# Side-chain changes in a minibinder against a DUF4252 domain-containing protein

The site on this DUF4252 domain-containing protein posed a mixed chemical problem. A binder had to cover a phenylalanine-rich surface, spread over a loop and a helix, while accommodating the asparagines, serine and lysine beside it.

Target sequence: MAIRKSKEKKLQVQDTLENVREKSMSALNQGGFKKIENNDNLNQIRAKFNNFFVVGNIEIIFAKNDDGVDINLKSTANADNIFALFSSPNDKIMKSFTDNY

Starting binder, 92 residues: HHLPSVDEHEERMRGLIEVLKRLIREAGLEELLRQAEQMEREARELMREFREYLRERGIGERESRRLAPLVFREFMKHFNAFVRKFRRALAQ

Co-folded model of the target and the binder:
């Protein structure tokens, strides 16, 4: 059984939910995420991440509020190898999304 | 003969990737070549992170030479998995 660890991050953007969803889908595509599953009823997007050294996934949940939209990110990654000693696989997954948003 | 350095391990990694990229290019497997180029970028970043880890913790040359083969061995697992992917693509 592989060791998996999760990390959560919350972003607040002053934008419409429609724009945030569109930008999030674009960021996932540009970040190399695969098997992107959009569930509009749950305000949720899920995607797989598998670069050469990092295997995991991201879950994005949107929450509309008075100031705009909260983007709740949760990454989960395999962390059972020596790379996890000096590299955060969850940070790499998060960065692959946020750098393209 | 001394234990190979972090630099020597990185050079071995780089050399292995370059040979693989050449073979993939010669085979005309463009999608796999793009994947190998991504592997090269990620390996470079991984080694950068490893060196920063060593610096942050004040790990000197002697101990770094003990850690480097462990990192290289883990890289080899992923590299060998990619080589198998290449061999399967050639069989098609």
């Amino acid at each position: 059984m592989a060791i998996r660890k999760s990390k959560e991050k919350k972003l607040q953007v002053q934008d419409t939910l429609e724009n945030v969803r569109e930008k999030s889908m674009s960021a996932l595509n540009q970040g190399g995420f695969k098997k992107i599953e959009n569930n509009d009823n749950l305000n949720q997007i899920r995607a797989k991440f598998n670069n050469f050294f990092v295997v995991g996934n991201i879950e994005i949940i949107f929450a509309k509020n008075d100031d705009g939209v909260d983007i709740n990110l949760k990454s989960t990654a395999n962390a059972d190898n020596i790379f996890a000693l000096f590299s955060s696989p969850n940070d790499k997954i998060m960065k692959s999304f946020t750098d393209n948003y | 003969h001394h234990l190979p350095s972090v630099d020597e391990h990185e050079e071995r990694m780089r050399g292995l990737i370059e040979v693989l990229k050449r073979l993939i290019r010669e085979a005309g497997l463009e999608e796999l070549l793009r994947q190998a180029e991504q592997m090269e970028r990620e390996a470079r970043e991984l080694m950068r992170e490893f060196r920063e880890y060593l610096r942050e913790r004040g790990i000197g040359e002697r101990e770094s030479r003990r850690l480097a083969p462990l990192v290289f061995r883990e890289f080899m697992k992923h590299f060998n998995a990619f080589v198998r992917k290449f061999r399967r693509a050639l069989a098609q």

Initially, the binder's second and third helices lay against target Phe52 and Phe53 in the loop and Ile82, Phe83, Leu85 and Phe86 in the helix. All structures and outcomes were computed rather than measured, with binding judged by a model's score for the interface. Each candidate was made from, and compared with, the best design so far, called the baseline.

## Q38Y/E74L

With Q38Y/E74L, computed binding went down sharply. Binder Gln38 had made no steady target contact, whereas Glu74 had rested against target Asn81, Ile82 and Phe83. Branched leucine may have fitted this partly polar spot poorly, but the candidate could not be placed reliably on the target, leaving the cause uncertain.

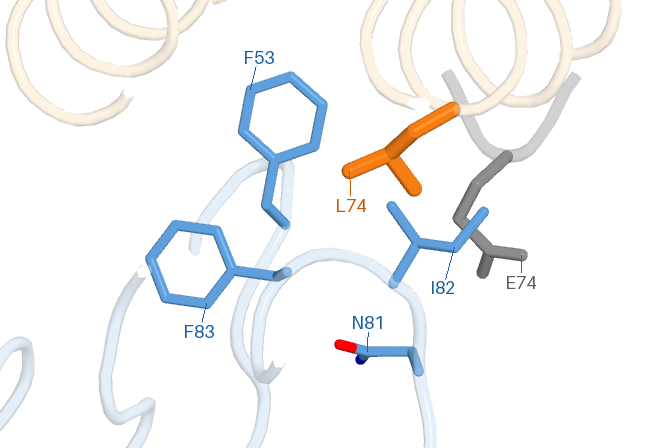
E74L near target Phe53, Asn81, Ile82 and Phe83, with the old side chain gray, the new one orange and target residues blue. Only one of the repeated predictions is pictured each time, with dashes for its possible hydrogen bonds; the text follows the consensus of the predictions, so the two can differ.

## M39I/F50H

M39I/F50H was inferior by the score. Binder Ile39 still touched target Phe52, and binder His50 still met target Phe86. New contacts elsewhere, including a salt bridge from binder Glu45 to target Lys92, did not compensate. Isoleucine's shorter reach or histidine's polarity may have made for poorer packing against the rings.

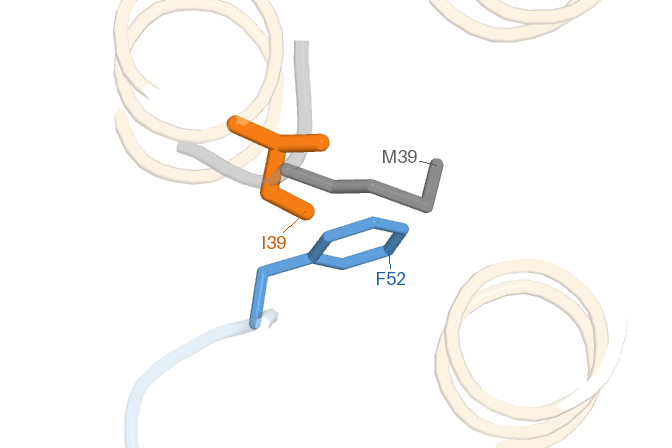
M39I beside target Phe52.

## E42K/E49Q

Predicted affinity decreased greatly with E42K/E49Q. Binder Glu42 had lain against target Phe53, while binder Glu49 had hydrogen-bonded to target Ser87 and paired with Lys92. No dependable complex emerged. Removing two negative charges and adding a positive one near a target lysine was plausibly unfavorable.

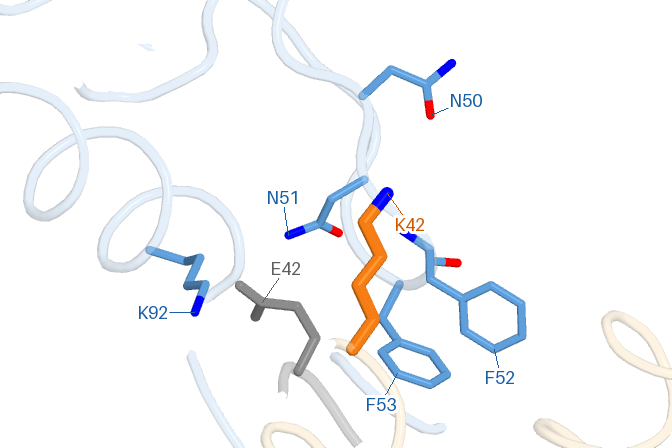
E42K with target Asn50, Asn51, Phe52, Phe53 and Lys92.

## E42T/L46M

Computed binding went down with E42T/L46M. Binder Thr42 touched target Asn51 as well as Phe53. Binder Leu46 had spanned target Phe53, Phe83 and Phe86, but methionine met only the first two. Its greater flexibility, or the loss of the acid at binder position 42, could have been responsible.

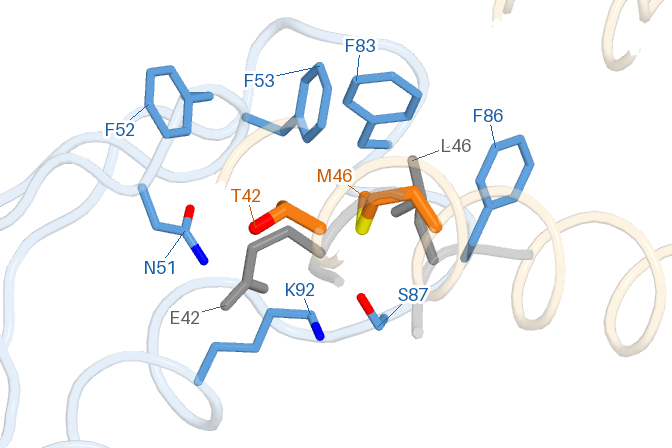
L46M and E42T among target Asn51, Phe52, Phe53, Phe83 and Phe86.

## D7E/M39F

D7E/M39F was superior by the score and became the baseline. Binder Met39 had touched only target Phe52, whereas phenylalanine reached both Phe52 and Phe53. Binder Glu45 also paired with target Lys92, and binder His78 stopped packing against target Phe52. Since binder residue 7 had no steady contact in either form, broader aromatic packing on the loop was the likelier explanation, although it was not isolated.

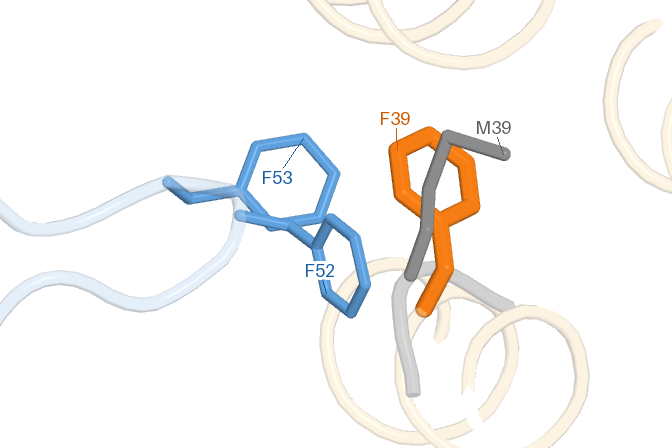
M39F beside target Phe52 and Phe53.

## F50M/E74T

F50M/E74T caused a large decrease in predicted affinity. Binder Phe50 had contacted target Phe86, and binder Glu74 had covered target Asn81, Ile82 and Phe83. The candidate had no convincing bound arrangement. Removing a ring and shortening another side chain may have loosened both binder helices from the target helix.

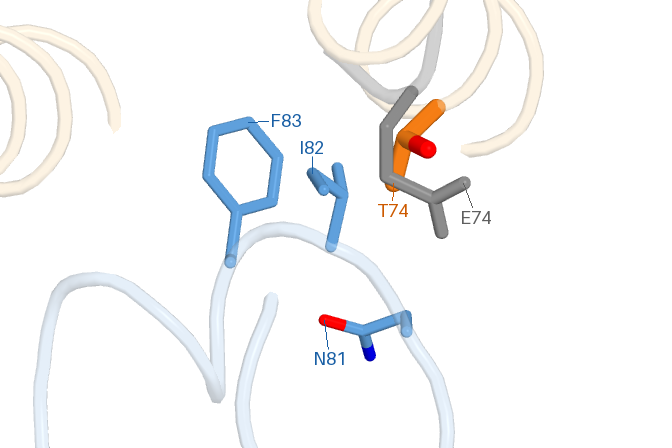
E74T with target Asn81, Ile82 and Phe83.

## E45D/L67Q/E74D/H78M

The candidate E45D/L67Q/E74D/H78M was inferior by the score. Binder Asp45 lost the salt bridge to target Lys92, and binder Gln67 lost leucine's contact with target Leu85. Binder Asp74 gained a hydrogen bond to the backbone of target Ile82 but left Asn81, while binder Met78 lacked histidine's bond to the backbone of target Phe52. The shorter acids apparently lacked reach, though any of these losses could have mattered.

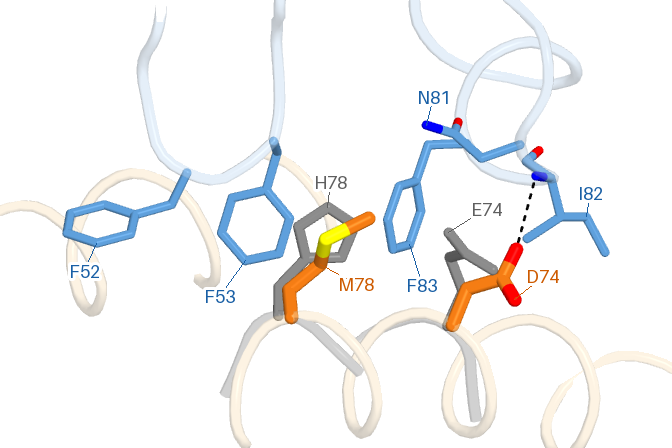
E74D and H78M with target Phe52, Phe53, Asn81, Ile82 and Phe83.

## A43F/E74Y

Predicted affinity decreased with A43F/E74Y. Binder Ala43 had sat against target Phe53, which the larger phenylalanine only grazed. Binder Tyr74 kept glutamate's partners, but target Phe83 lost binder Val71 and His78 and met binder Phe75 instead. The added bulk may have disturbed the fit.

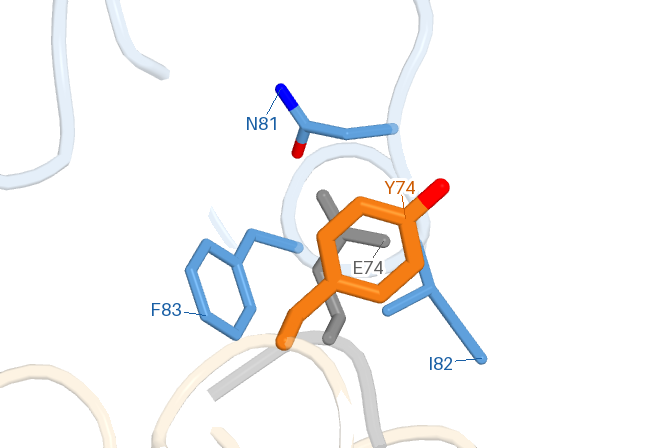
E74Y beside target Asn81, Ile82 and Phe83.

## F39I/E42S/E45K/E74L

F39I/E42S/E45K/E74L was far inferior by the score. In the baseline, binder Phe39 covered both loop phenylalanines, and binder Glu42 hydrogen-bonded to target Asn51 and the Phe52 backbone. The changes shortened both side chains, reversed the charge facing target Lys92 and put leucine beside target Asn81. Without a reliable complex, their effects could not be traced.

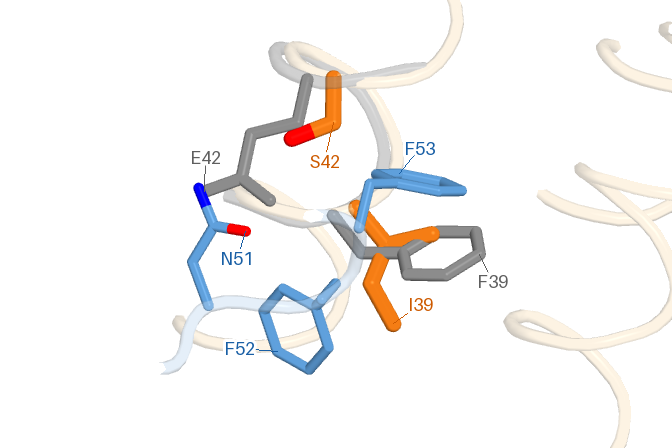
E42S and F39I, laid onto the earlier design's pose, with target Asn51, Phe52 and Phe53.

## Q35G/L46W/Y53F/H78Y

Computed binding went down steeply with Q35G/L46W/Y53F/H78Y. Binder Trp46 kept target Phe53 and Phe83 and added Phe86, Ser87 and Lys92. Binder Tyr78 hydrogen-bonded to target Asn81 instead of the Phe52 backbone, and binder Phe53 lacked tyrosine's contact with target Leu85. Tryptophan may have crowded the interface despite its extra contacts, while glycine at the peripheral binder position 35 may have weakened the second helix.

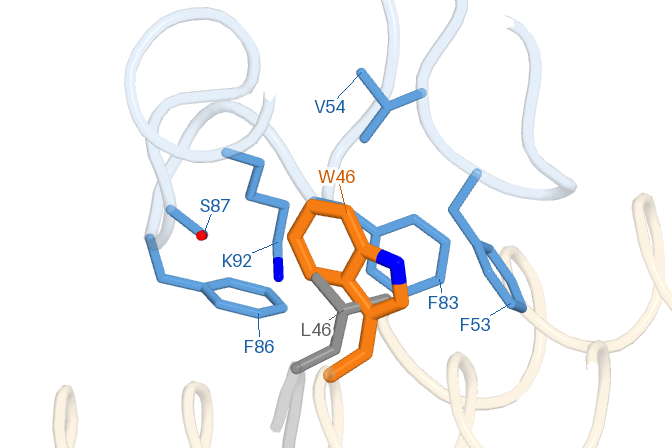
L46W among target Phe53, Val54, Phe83, Phe86, Ser87 and Lys92.

## E42S/E45A/E49D/E74N

For E42S/E45A/E49D/E74N, predicted affinity decreased sharply. The binder glutamates had supplied hydrogen bonds to the target's Asn51, Phe52 backbone and Ser87, salt bridges to its Lys92, and packing around its Ile82. No trustworthy placement was found, perhaps because every replacement was shorter and most were uncharged.

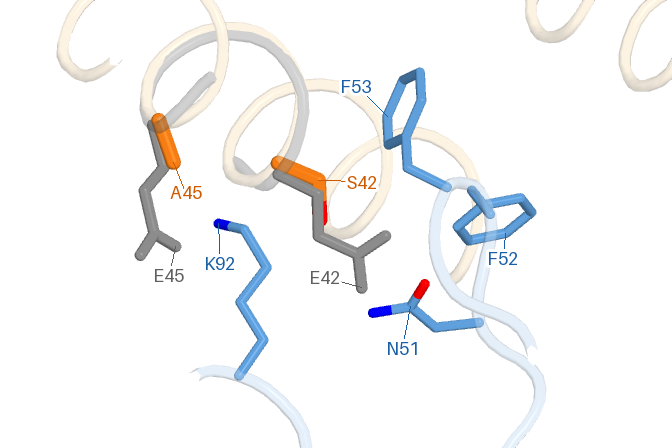
E42S and E45A, laid onto the earlier design's pose, with target Asn51, Phe52, Phe53 and Lys92.

## Q35D/F50I

Q35D/F50I proved markedly inferior by the score. Binder residue 35 only brushed target Phe52 before and after. Binder Ile50 kept target Phe86 and added Phe83, but binder Tyr53 lost target Leu85 and binder His78 lost target Phe83. A flat ring may have supported the surrounding packing better, and aspartate's low helix propensity may also have counted.

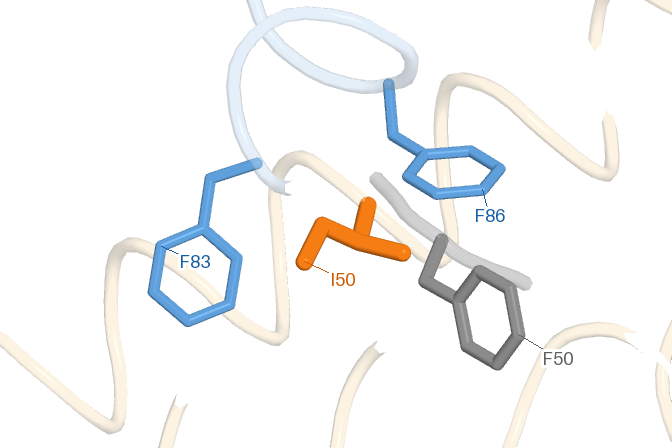
F50I beside target Phe83 and Phe86.

## L46A/H78I

Computed binding went up with L46A/H78I, and both changes were carried forward. Binder Ala46 still touched target Phe53 and Phe83. Binder Ile78 kept those same partners and exchanged histidine's backbone hydrogen bond for packing against target Phe52. Target Phe53 lost contact with binder Phe75, but its backbone gained a hydrogen bond to binder Glu42. The smaller residue at 46 and the nonpolar one at 78 may together have let the loop seat better.

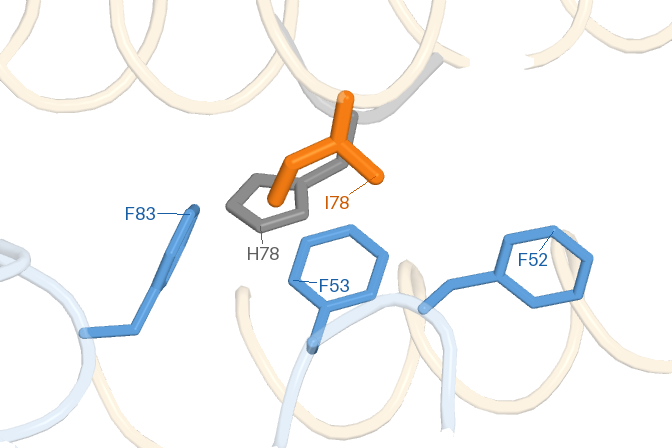
H78I with target Phe52, Phe53 and Phe83.

## H2P/G15R/Y53F/E74Q

Predicted affinity increased with H2P/G15R/Y53F/E74Q, which became the baseline. Binder residues 2 and 15 remained without steady target contacts, binder Phe53 met target Phe86 as tyrosine had, and binder Gln74 retained target Asn81, Ile82 and Phe83. The contacts did not explain the gain, but they suggested that position 74 could pack without a charge.

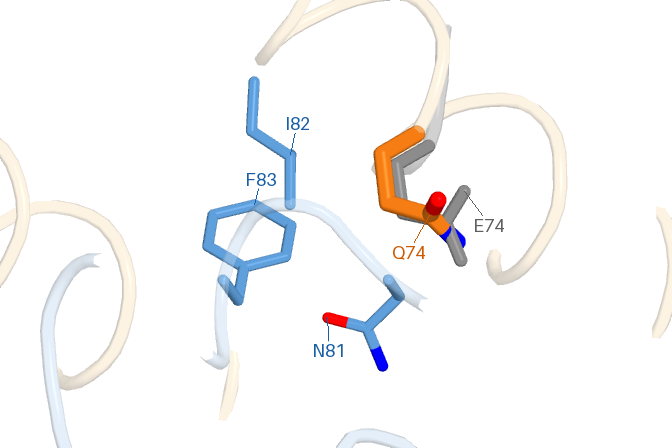
E74Q beside target Asn81, Ile82 and Phe83.

## Q38R/L70Y

With Q38R/L70Y, computed binding went down greatly. Binder residue 38 still lay against target Phe52, and binder residue 70 still only skimmed target Ile82. However, binder Glu42 lost its bond to the backbone of target Phe53, and binder Ile78 lost target Phe83. Larger side chains at the rim may have shifted the central contacts.

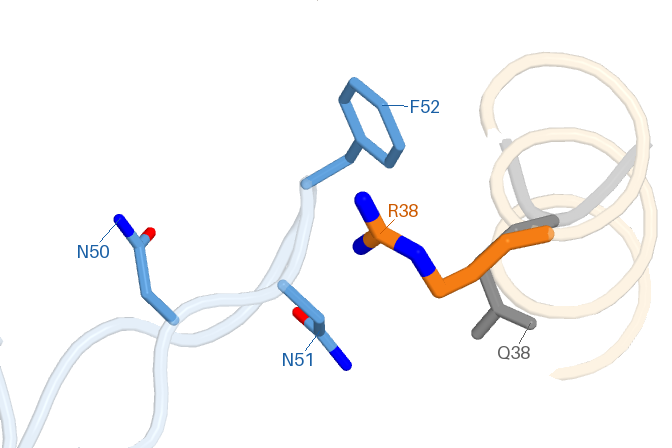
Q38R near target Asn50, Asn51 and Phe52.

## E42R/M47N

E42R/M47N was inferior by the score. Binder Glu42 had hydrogen-bonded to target Asn51 and the backbone of target Phe52 and Phe53. Arginine kept some packing but none of these bonds, probably because it could not replace glutamate as an acceptor. Binder Asn47 also lost methionine's marginal contact with target Phe83.

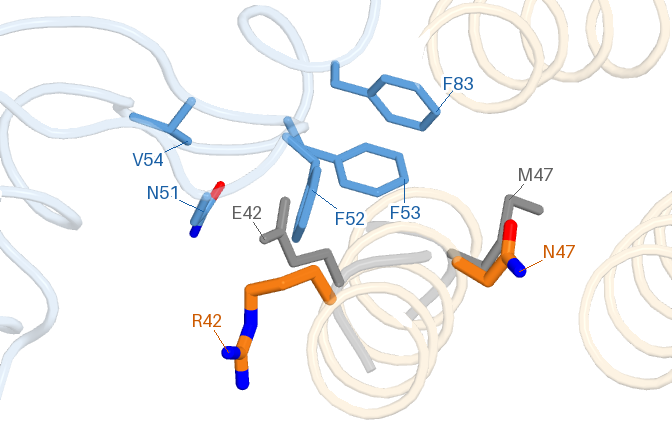
E42R and M47N with target Asn51, Phe52, Phe53, Val54 and Phe83.

## H2P/D7E/G15R/M39F/L46A/Y53F/E74Q/H78I combined

The best design accumulated D7E/M39F, L46A/H78I and H2P/G15R/Y53F/E74Q. It was far superior to the start by the score, and its interface was predicted with confidence.

Final sequence: HPLPSVEEHEERMRRLIEVLKRLIREAGLEELLRQAEQFEREAREAMREFREFLRERGIGERESRRLAPLVFRQFMKIFNAFVRKFRRALAQ

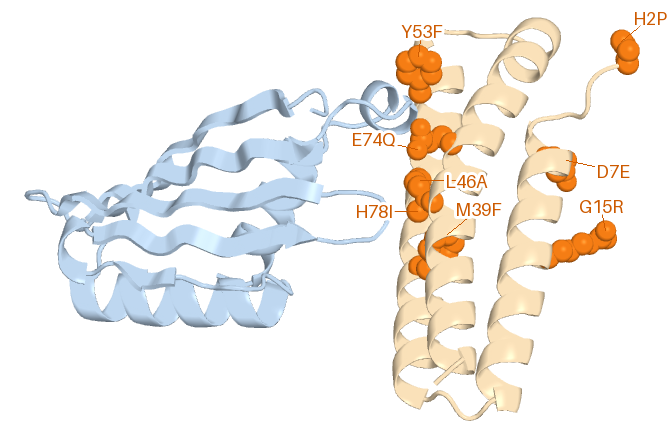
The final complex, with the target pale blue, the binder pale orange and side chains that differ from the start as orange spheres.

## What the predictions favored

Because changes always came in groups, preferences at single positions remained inferences. The predictions favored a close nonpolar fit around target Phe52, Phe53 and Phe83, supplied in the binder by aromatic Phe39 and Phe82, small Ala43 and Ala46, and branched Ile78. Binder Phe50, Phe53 and Val71 covered target Phe86. At binder position 74, the length and polar tip of glutamine or glutamate appeared to suit the surface formed by target Asn81, Ile82 and Phe83.

The predictions also favored two long acidic side chains on the binder: Glu42 to accept hydrogen bonds from the target loop, and Glu49 to engage target Ser87 and Lys92. The binder changes to avoid were replacing either glutamate, giving up phenylalanine at 50, shortening the side chain at 74, and adding bulk at 43, 46 or the rim positions 38 and 70.